The target was a DUF1353 domain-containing protein from Methylobacterium.

Target sequence: MLAACATLAQPGPGGRLKGKLIVEWKGENRFAYLPDPKDPLTFVTTDNRAIIPQPMYTDGGSIPPILQPIPGFSPWGYGPAYIVHDWLFEQHRCGYPGADQISFDDSARILGEVIDTLMREGMVPQNPEARGLIEAGVRTPFARRLWDAPPSGTNCQTPAVASLRRATPEGPTVVQIDFSRPRRFR

Starting binder: MRRLSRKERELREAYEYYLRVVNYLRKHREEFLEQYPGVGDSDDYFDYILEQQYRNFLRAVEAVLND

In silico complex, binder last:
């Protein structure tokens, strides 16, 4: 009886997404989100809070590995959602300004909102079940432990950001997507 | 009815989530395999993927029990 409504959040209207997602490979298994200073990735939540990820190392590590084989869940398929979510974890674990205003539950909800935005804008296929599974995955006790854990590895380390004069990143760009123009998923 | 401890609740949540992912993969098997067209025997690859979900579940259990 309650299986259908027990676990999966349904898609909402989504928020607003703008800017560019730029990820640079730093060698080995290290990636860095590096904002375009003229057009940084920005997500405005459904309750009108602006999330503007800062430079950080990222590998989708706030997303449990169990989600990665699911279609559309690759680290770069839902890229802006994973970057925003990784940033909220970084902000919290590093105690950056604003950390005390975003709860663990908020971080999971905001991930879902970014995915809702991507689906609405045609950047990814409509997939409400996957959307629900992704949010549920980041609400698991495993994700909570990561949220509560002290920083590790490259956490709280700021990757070198190319100057405005050197708009091109020093290493190979792995992902560069411009959300100023919606794209139709094929 | 007995109140679950924190660890018991977390183990239940991990198992329930594991089951949901497995059910999703089985329900959407064809769509999933279309993302990986070069894997050879698709039934063997799908079984491997299900095994990875079970291993991920075991990691979650270990995290709860070692906490």
């Amino acid at each position: 009886m309650l299986a259908a409504c027990a676990t999966l959040a349904q898609p909402g209207p989504g928020g607003r997404l703008k800017g560019k997602l730029i990820v640079e490979w730093k060698g080995e298994n290290r990636f860095a989100y590096l904002p375009d200073p003229k057009d940084p990735l920005t997500f405005v939540t459904t309750d009108n809070r602006a999330i503007i990820p800062q430079p950080m190392y990222t590998d989708g590590g706030s997303i449990p590995p169990i989600l990665q084989p699911i279609p559309g869940f690759s680290p770069w398929g839902y890229g802006p959602a994973y970057i925003v979510h990784d940033w909220l974890f970084e902000q919290h674990r590093c105690g950056y300004p604003g950390a005390d205003q975003i709860s663990f539950d908020d971080s999971a909800r905001i991930l879902g909102e970014v995915i809702d935005t991507l689906m609405r804008e045609g950047m990814v296929p409509q997939n409400p079940e996957a959307r629900g599974l992704i949010e549920a995955g980041v609400r698991t006790p495993f994700a909570r432990r990561l949220w509560d854990a002290p920083p590790s590895g490259t956490n709280c380390q700021t990757p070198a950001v190319a100057s405005l004069r050197r708009a091109t990143p020093e290493g190979p760009t792995v992902v560069q997507i411009d959300f100023s123009r919606p794209r139709r998923f094929r | 009815m007995r109140r679950l401890s924190r660890k018991e609740r977390e183990l239940r949540e991990a198992y329930e989530y594991y089951l949901r992912v497995v059910n999703y993969l089985r329900k959407h098997r064809e769509e999933f395999l279309e993302q990986y067209p070069g894997v050879g025997d698709s039934d063997d690859y799908f079984d491997y993927i299900l095994e990875q979900q079970y291993r991920n579940f075991l990691r979650a259990v270990e995290a709860v029990l070692n906490d």

None of these binders was made or assayed, so every structure and outcome is a prediction.

## Mutant 1: Q53L, N56Y

We began with Q53L and N56Y in the binder's second helix, and predicted affinity rose. The starting design had no reliable placement on the target. Now L53 lay against target I66 and P69, and Y56 against P65, I66 and P69. That patch is nonpolar and probably suited leucine and an aromatic ring better than two amides, though their shares could not be separated. This mutant became the template, the running best on which further mutations were made.

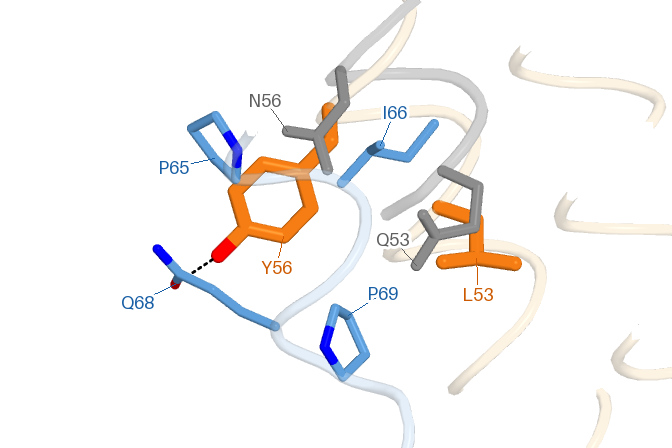
Q53L and N56Y are shown with target P65, I66, Q68 and P69, with old side chains gray, new ones orange and target residues blue. Throughout, dashed lines are the polar contacts of just the one model drawn; the text follows the consensus of the predictions, so the two can differ.

## Mutant 2: Y18I, Y36F, L53F

With Y18I, Y36F and L53F, the design ranked lower. In the first helix, Y18 had touched target I66, whereas isoleucine did not. F53 kept I66 but lost P69, and loop position 36 made no lasting contact either way. Thinner coverage of the nonpolar patch may have been the cost, and we kept the template.

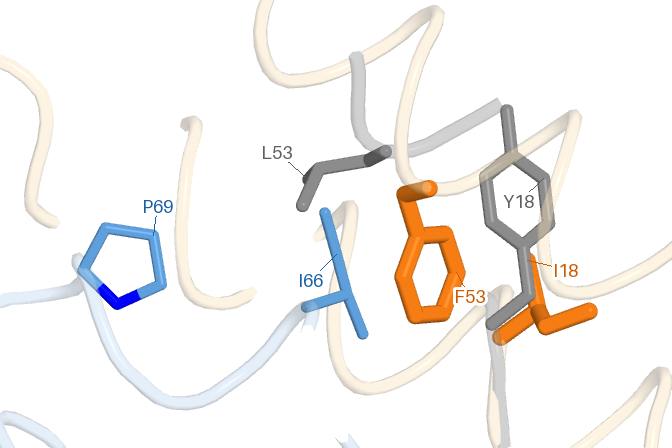
L53F and Y18I appear beside target I66 and P69.

## Mutant 3: A14E

A14E, alone in the first helix, raised predicted affinity sharply. Alanine had made no lasting contact. Glutamate reached target P141 and F142 and hydrogen-bonded to the F142 backbone. A carboxylate is a good partner for an exposed backbone NH, and this bond plausibly anchored the helix. Binder Y56 and A60 also settled against F142. E14 entered the template.

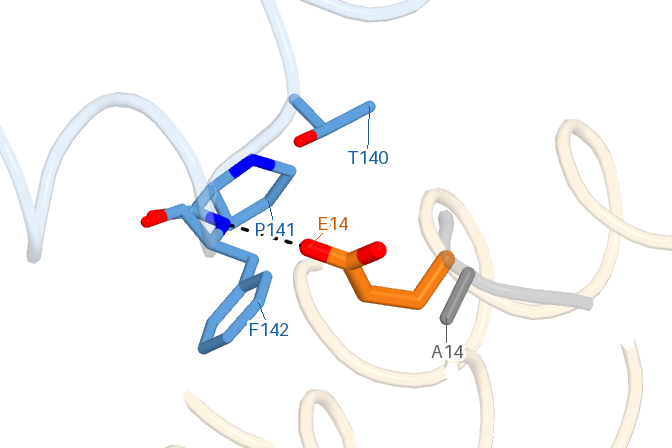
A14E is shown with target T140, P141 and F142.

## Mutant 4: E16S, V64A

E16S with V64A left the ranking essentially unchanged. Serine gave up the first helix's contact with target A3, and alanine, near the end of the second helix, only grazed target R145, where valine had rested. Neither contact seemed essential at this stage, and neither mutation was kept.

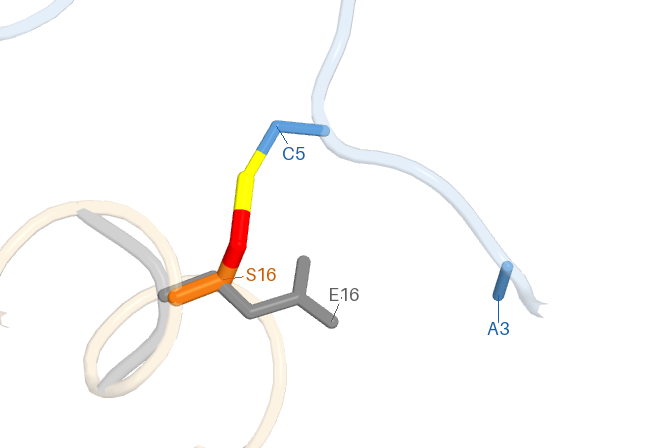
E16S appears near target A3 and C5.

## Mutant 5: Y17F, Y56E, V64I

Predicted affinity rose with Y17F, Y56E and V64I. In the first helix, Y17 had lain among target I66, L133, A136, G137 and T140, hydrogen-bonding to the backbone of L133 and G137. Phenylalanine gave up those bonds but kept the neighbors and added L67, so this largely nonpolar pocket apparently did not need the hydroxyl.

E56 kept target P65 and I66 while losing P64 and F142, and the larger I64 added P141 to its contact with R145. No mutation could take sole credit, and all three joined the template.

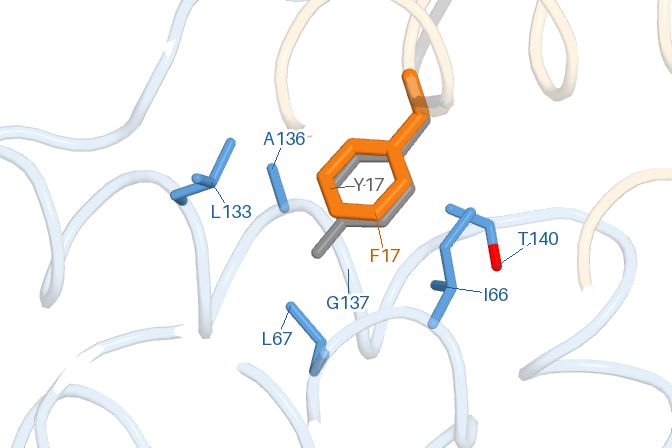
Y17F is shown among target I66, L67, L133, A136, G137 and T140.

## Mutant 6: N23S, S42P, Y54F

The mutant carrying N23S, S42P and Y54F ranked level with the template. None of these helical positions held on to the target before or after, which probably explained the indifference. We carried none forward.

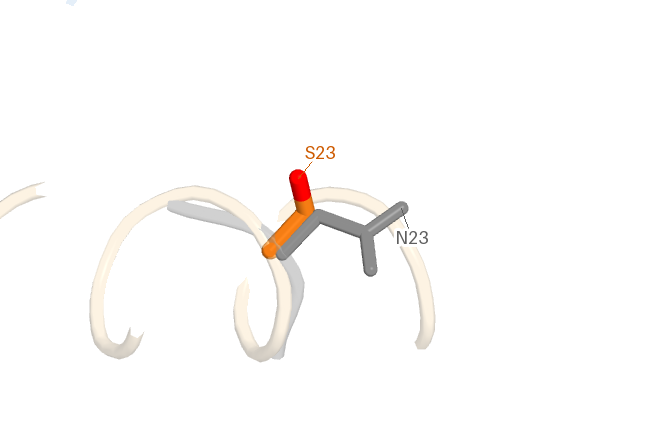
N23S is shown, with no target residue near enough to draw.

## Mutant 7: E14D, V21G

E14D and V21G, both in the first helix, lowered predicted affinity. Aspartate preserved the hydrogen bond to the target's F142 backbone and touched P141 and F142. Glycine, however, only brushed I66 and L133, where valine had sat against L133. Glycine also tends to destabilize helices, making it the likelier culprit, although the shorter acid could have contributed. The template stood.

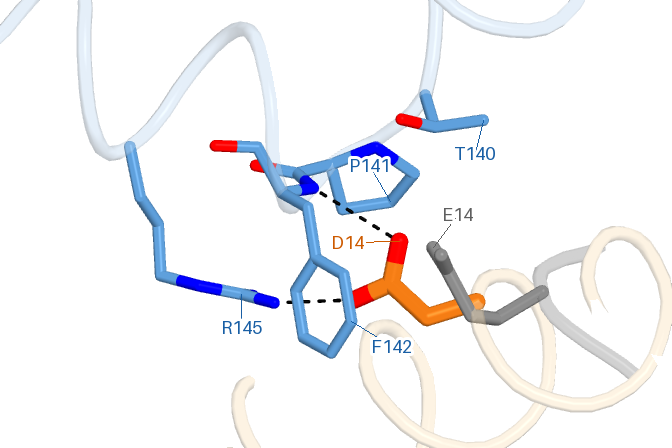
E14D appears with target T140, P141, F142 and R145.

## Mutant 8: E14S, L25N

After E14S and L25N, the design ranked far lower. Serine lost the bond to target F142 and hardly reached P141. Further along the first helix, leucine's contact with target P69 gave way to an asparagine against P71. Given the earlier gain from A14E, losing that anchor probably mattered, but a nonpolar contact had also turned polar. Both mutations were dropped.

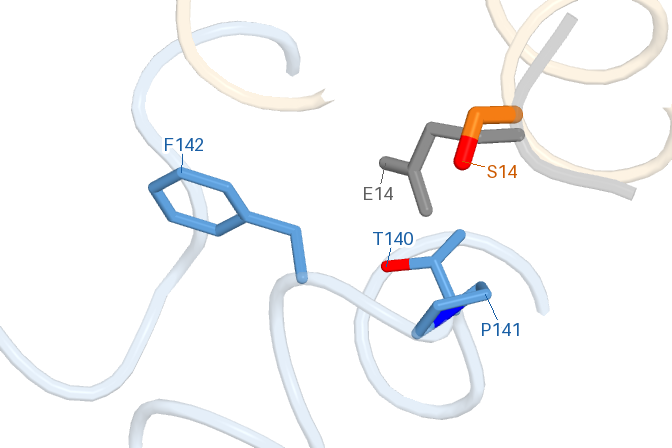
E14S is shown beside target T140, P141 and F142.

## Mutant 9: Q35E

Q35E made no appreciable difference to predicted affinity. At the end of the first helix, glutamine had no lasting contact, and glutamate merely skimmed target S74. The new charge apparently found no useful partner, and the template kept Q35.

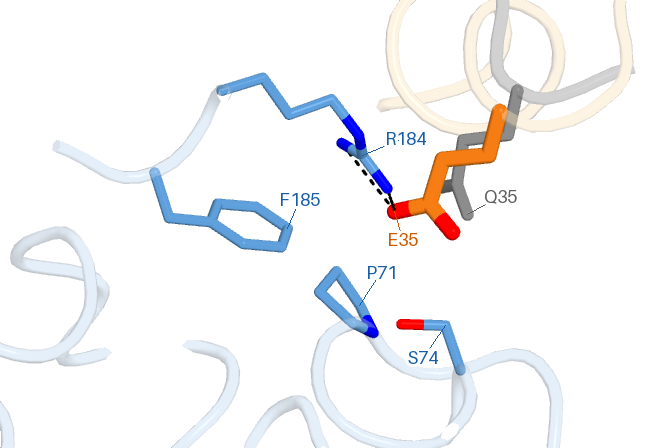
Q35E appears with target P71, S74, R184 and F185.

## Mutant 10: E16K, Y24W, I64L

Predicted affinity fell with E16K, Y24W and I64L. Position 16 stayed out of contact, and in the first helix W24 met the same target residues as tyrosine had: I70, P71, E129 and L133. L64 kept P141 but lost R145.

Elsewhere, binder E10 lost its salt bridge to R145 and R20 its bond to the target's A6 backbone, although the backbone of binder A63 gained a bond to R145. These rearrangements may explain the fall, but could not be traced to one mutation. The template was retained.

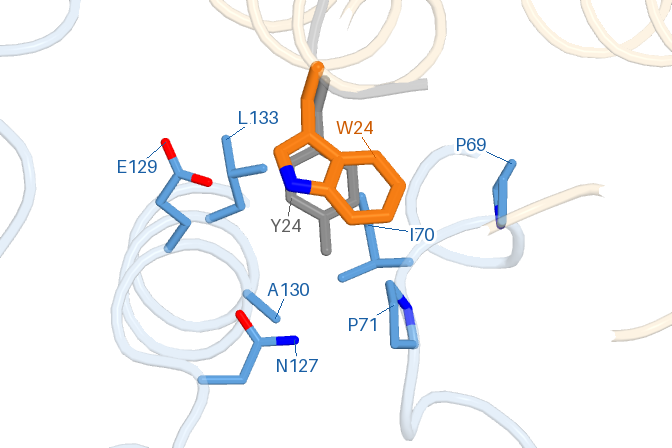
Y24W is shown among target P69, I70, P71, N127, E129, A130 and L133.

## Mutant 11: Q35E, P37S, E56Y

Combining Q35E, P37S and E56Y left the rank about where it was. E35 and neighboring Y36 reached target F73, while S37, in the loop, stayed clear like the proline before it. Y56 traded target I66 for P64 and F142, keeping P65, and binder F17, Y18 and L25 each lost a contact. Gains and losses may have cancelled, suggesting that position 56 tolerated either residue. We kept the template.

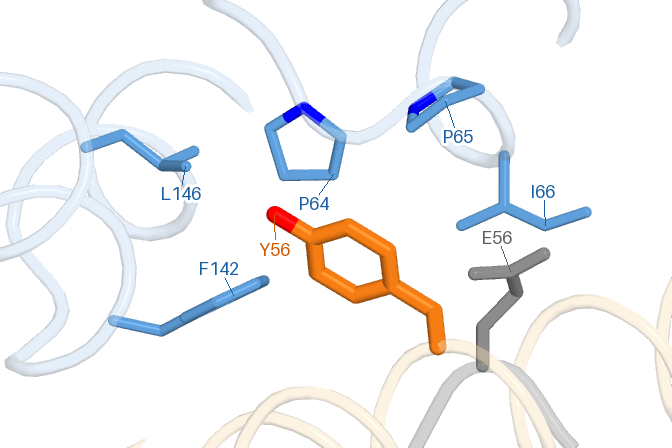
E56Y appears with target P64, P65, I66, F142 and L146.

## Mutant 12: Y18L, F32H

Y18L and F32H, in the first helix, ranked lower than the template. Leucine still touched target I66, but histidine scarcely met P69, on which phenylalanine had rested. Proline stacks well against aromatic rings, and the smaller, more polar histidine may have covered it poorly. A cost from Y18L remained possible, and neither was adopted.

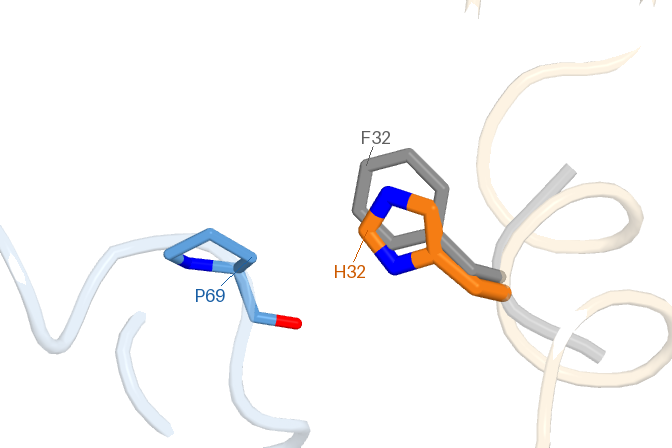
F32H is shown next to target P69.

## Mutant 13: R6Q, E10K, L25D

With R6Q, E10K and L25D, all in the first helix, predicted affinity fell steeply. The binder no longer had a reliable placement, so new contacts could not be read. In the template, E10 had touched target P141 and paired with R145, and L25 had covered P69. Lysine would face a like charge, and aspartate would bring a charge to a nonpolar surface. Either could have outweighed any relief from taking binder R6 away from R145. The template stayed.

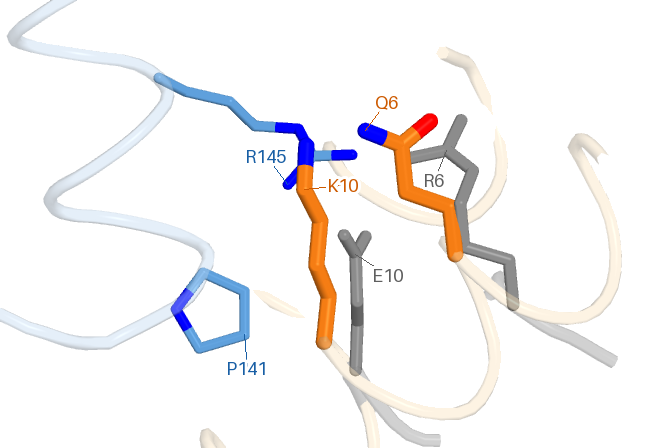
E10K and R6Q are shown with target P141 and R145, with the mutant laid onto the template's pose.

## Mutant 14: R3K, R20K, K27N

Predicted affinity held roughly steady with R3K, R20K and K27N. Position 3, in the opening loop, remained free of lasting contacts. In the first helix, K20 kept target L8 and moved its hydrogen bond from the backbone of A6 to that of C5. N27 lost the salt bridge to target E129, which therefore seemed dispensable. None was carried forward.

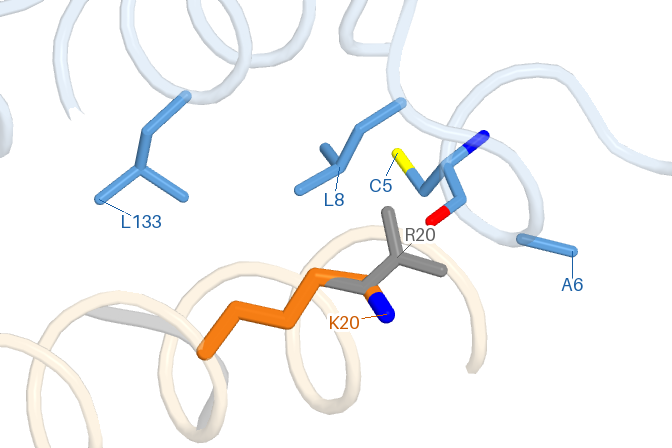
R20K appears with target C5, A6, L8 and L133.

## Mutant 15: R3K

On its own, R3K ranked much the same as the template. The mutation preserved the charge, and neither side chain engaged the target steadily, so R3 stayed.

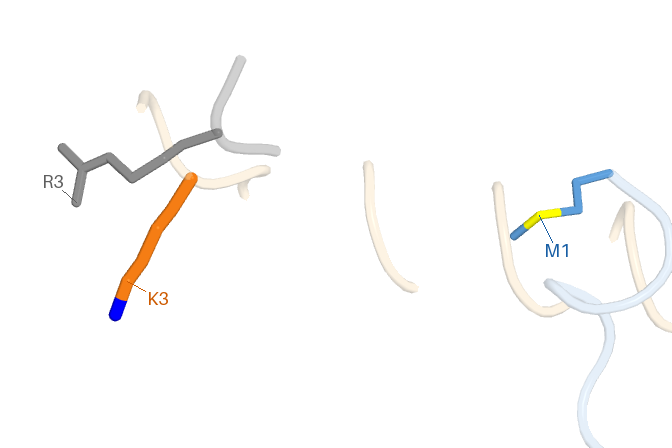
R3K is shown near target M1.

## What the predictions favored

The best design was mutant 5, carrying A14E, Y17F, Q53L, N56E and V64I relative to the start. It ranked far above the starting binder and had a confidently predicted interface.

Final binder: MRRLSRKERELREEYEFYLRVVNYLRKHREEFLEQYPGVGDSDDYFDYILEQLYREFLRAVEAILND

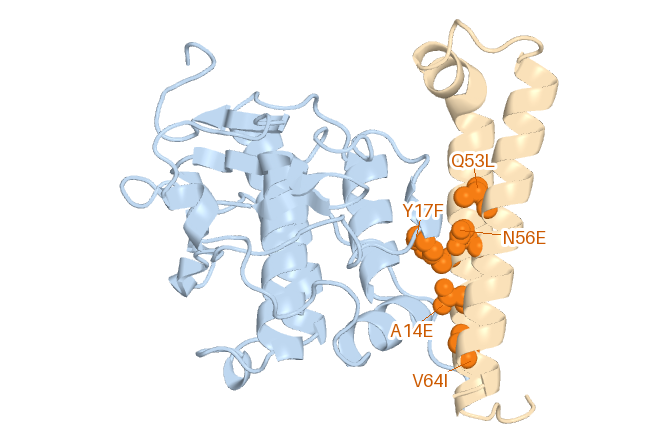
The whole final complex is shown with the target pale blue, the binder pale orange and side chains that differ from the start as orange spheres.

The predictions most clearly favored glutamate at binder position 14, bonding to the target's F142 backbone, the only gain isolated to one mutation. Nearby, they supported an acid at 10 and a branched nonpolar residue such as isoleucine at 64, both facing target P141 and R145.

The remaining evidence came from combined mutations. It favored a largely nonpolar face on the binder: phenylalanine at 17 in the pocket between target I66 and L133, Y18 against I66, V21 and Y24 against L133, and L25, F32 and L53 around P69. Position 56 accepted glutamate or tyrosine, and positions 3, 23, 35, 42 and 54 tolerated the changes tried.

The predictions argued against losing the acid at 14, placing a positive charge at 10 opposite target R145, stripping the side chain from 21, or putting polar residues at 25 and 32, where the binder covered target P69.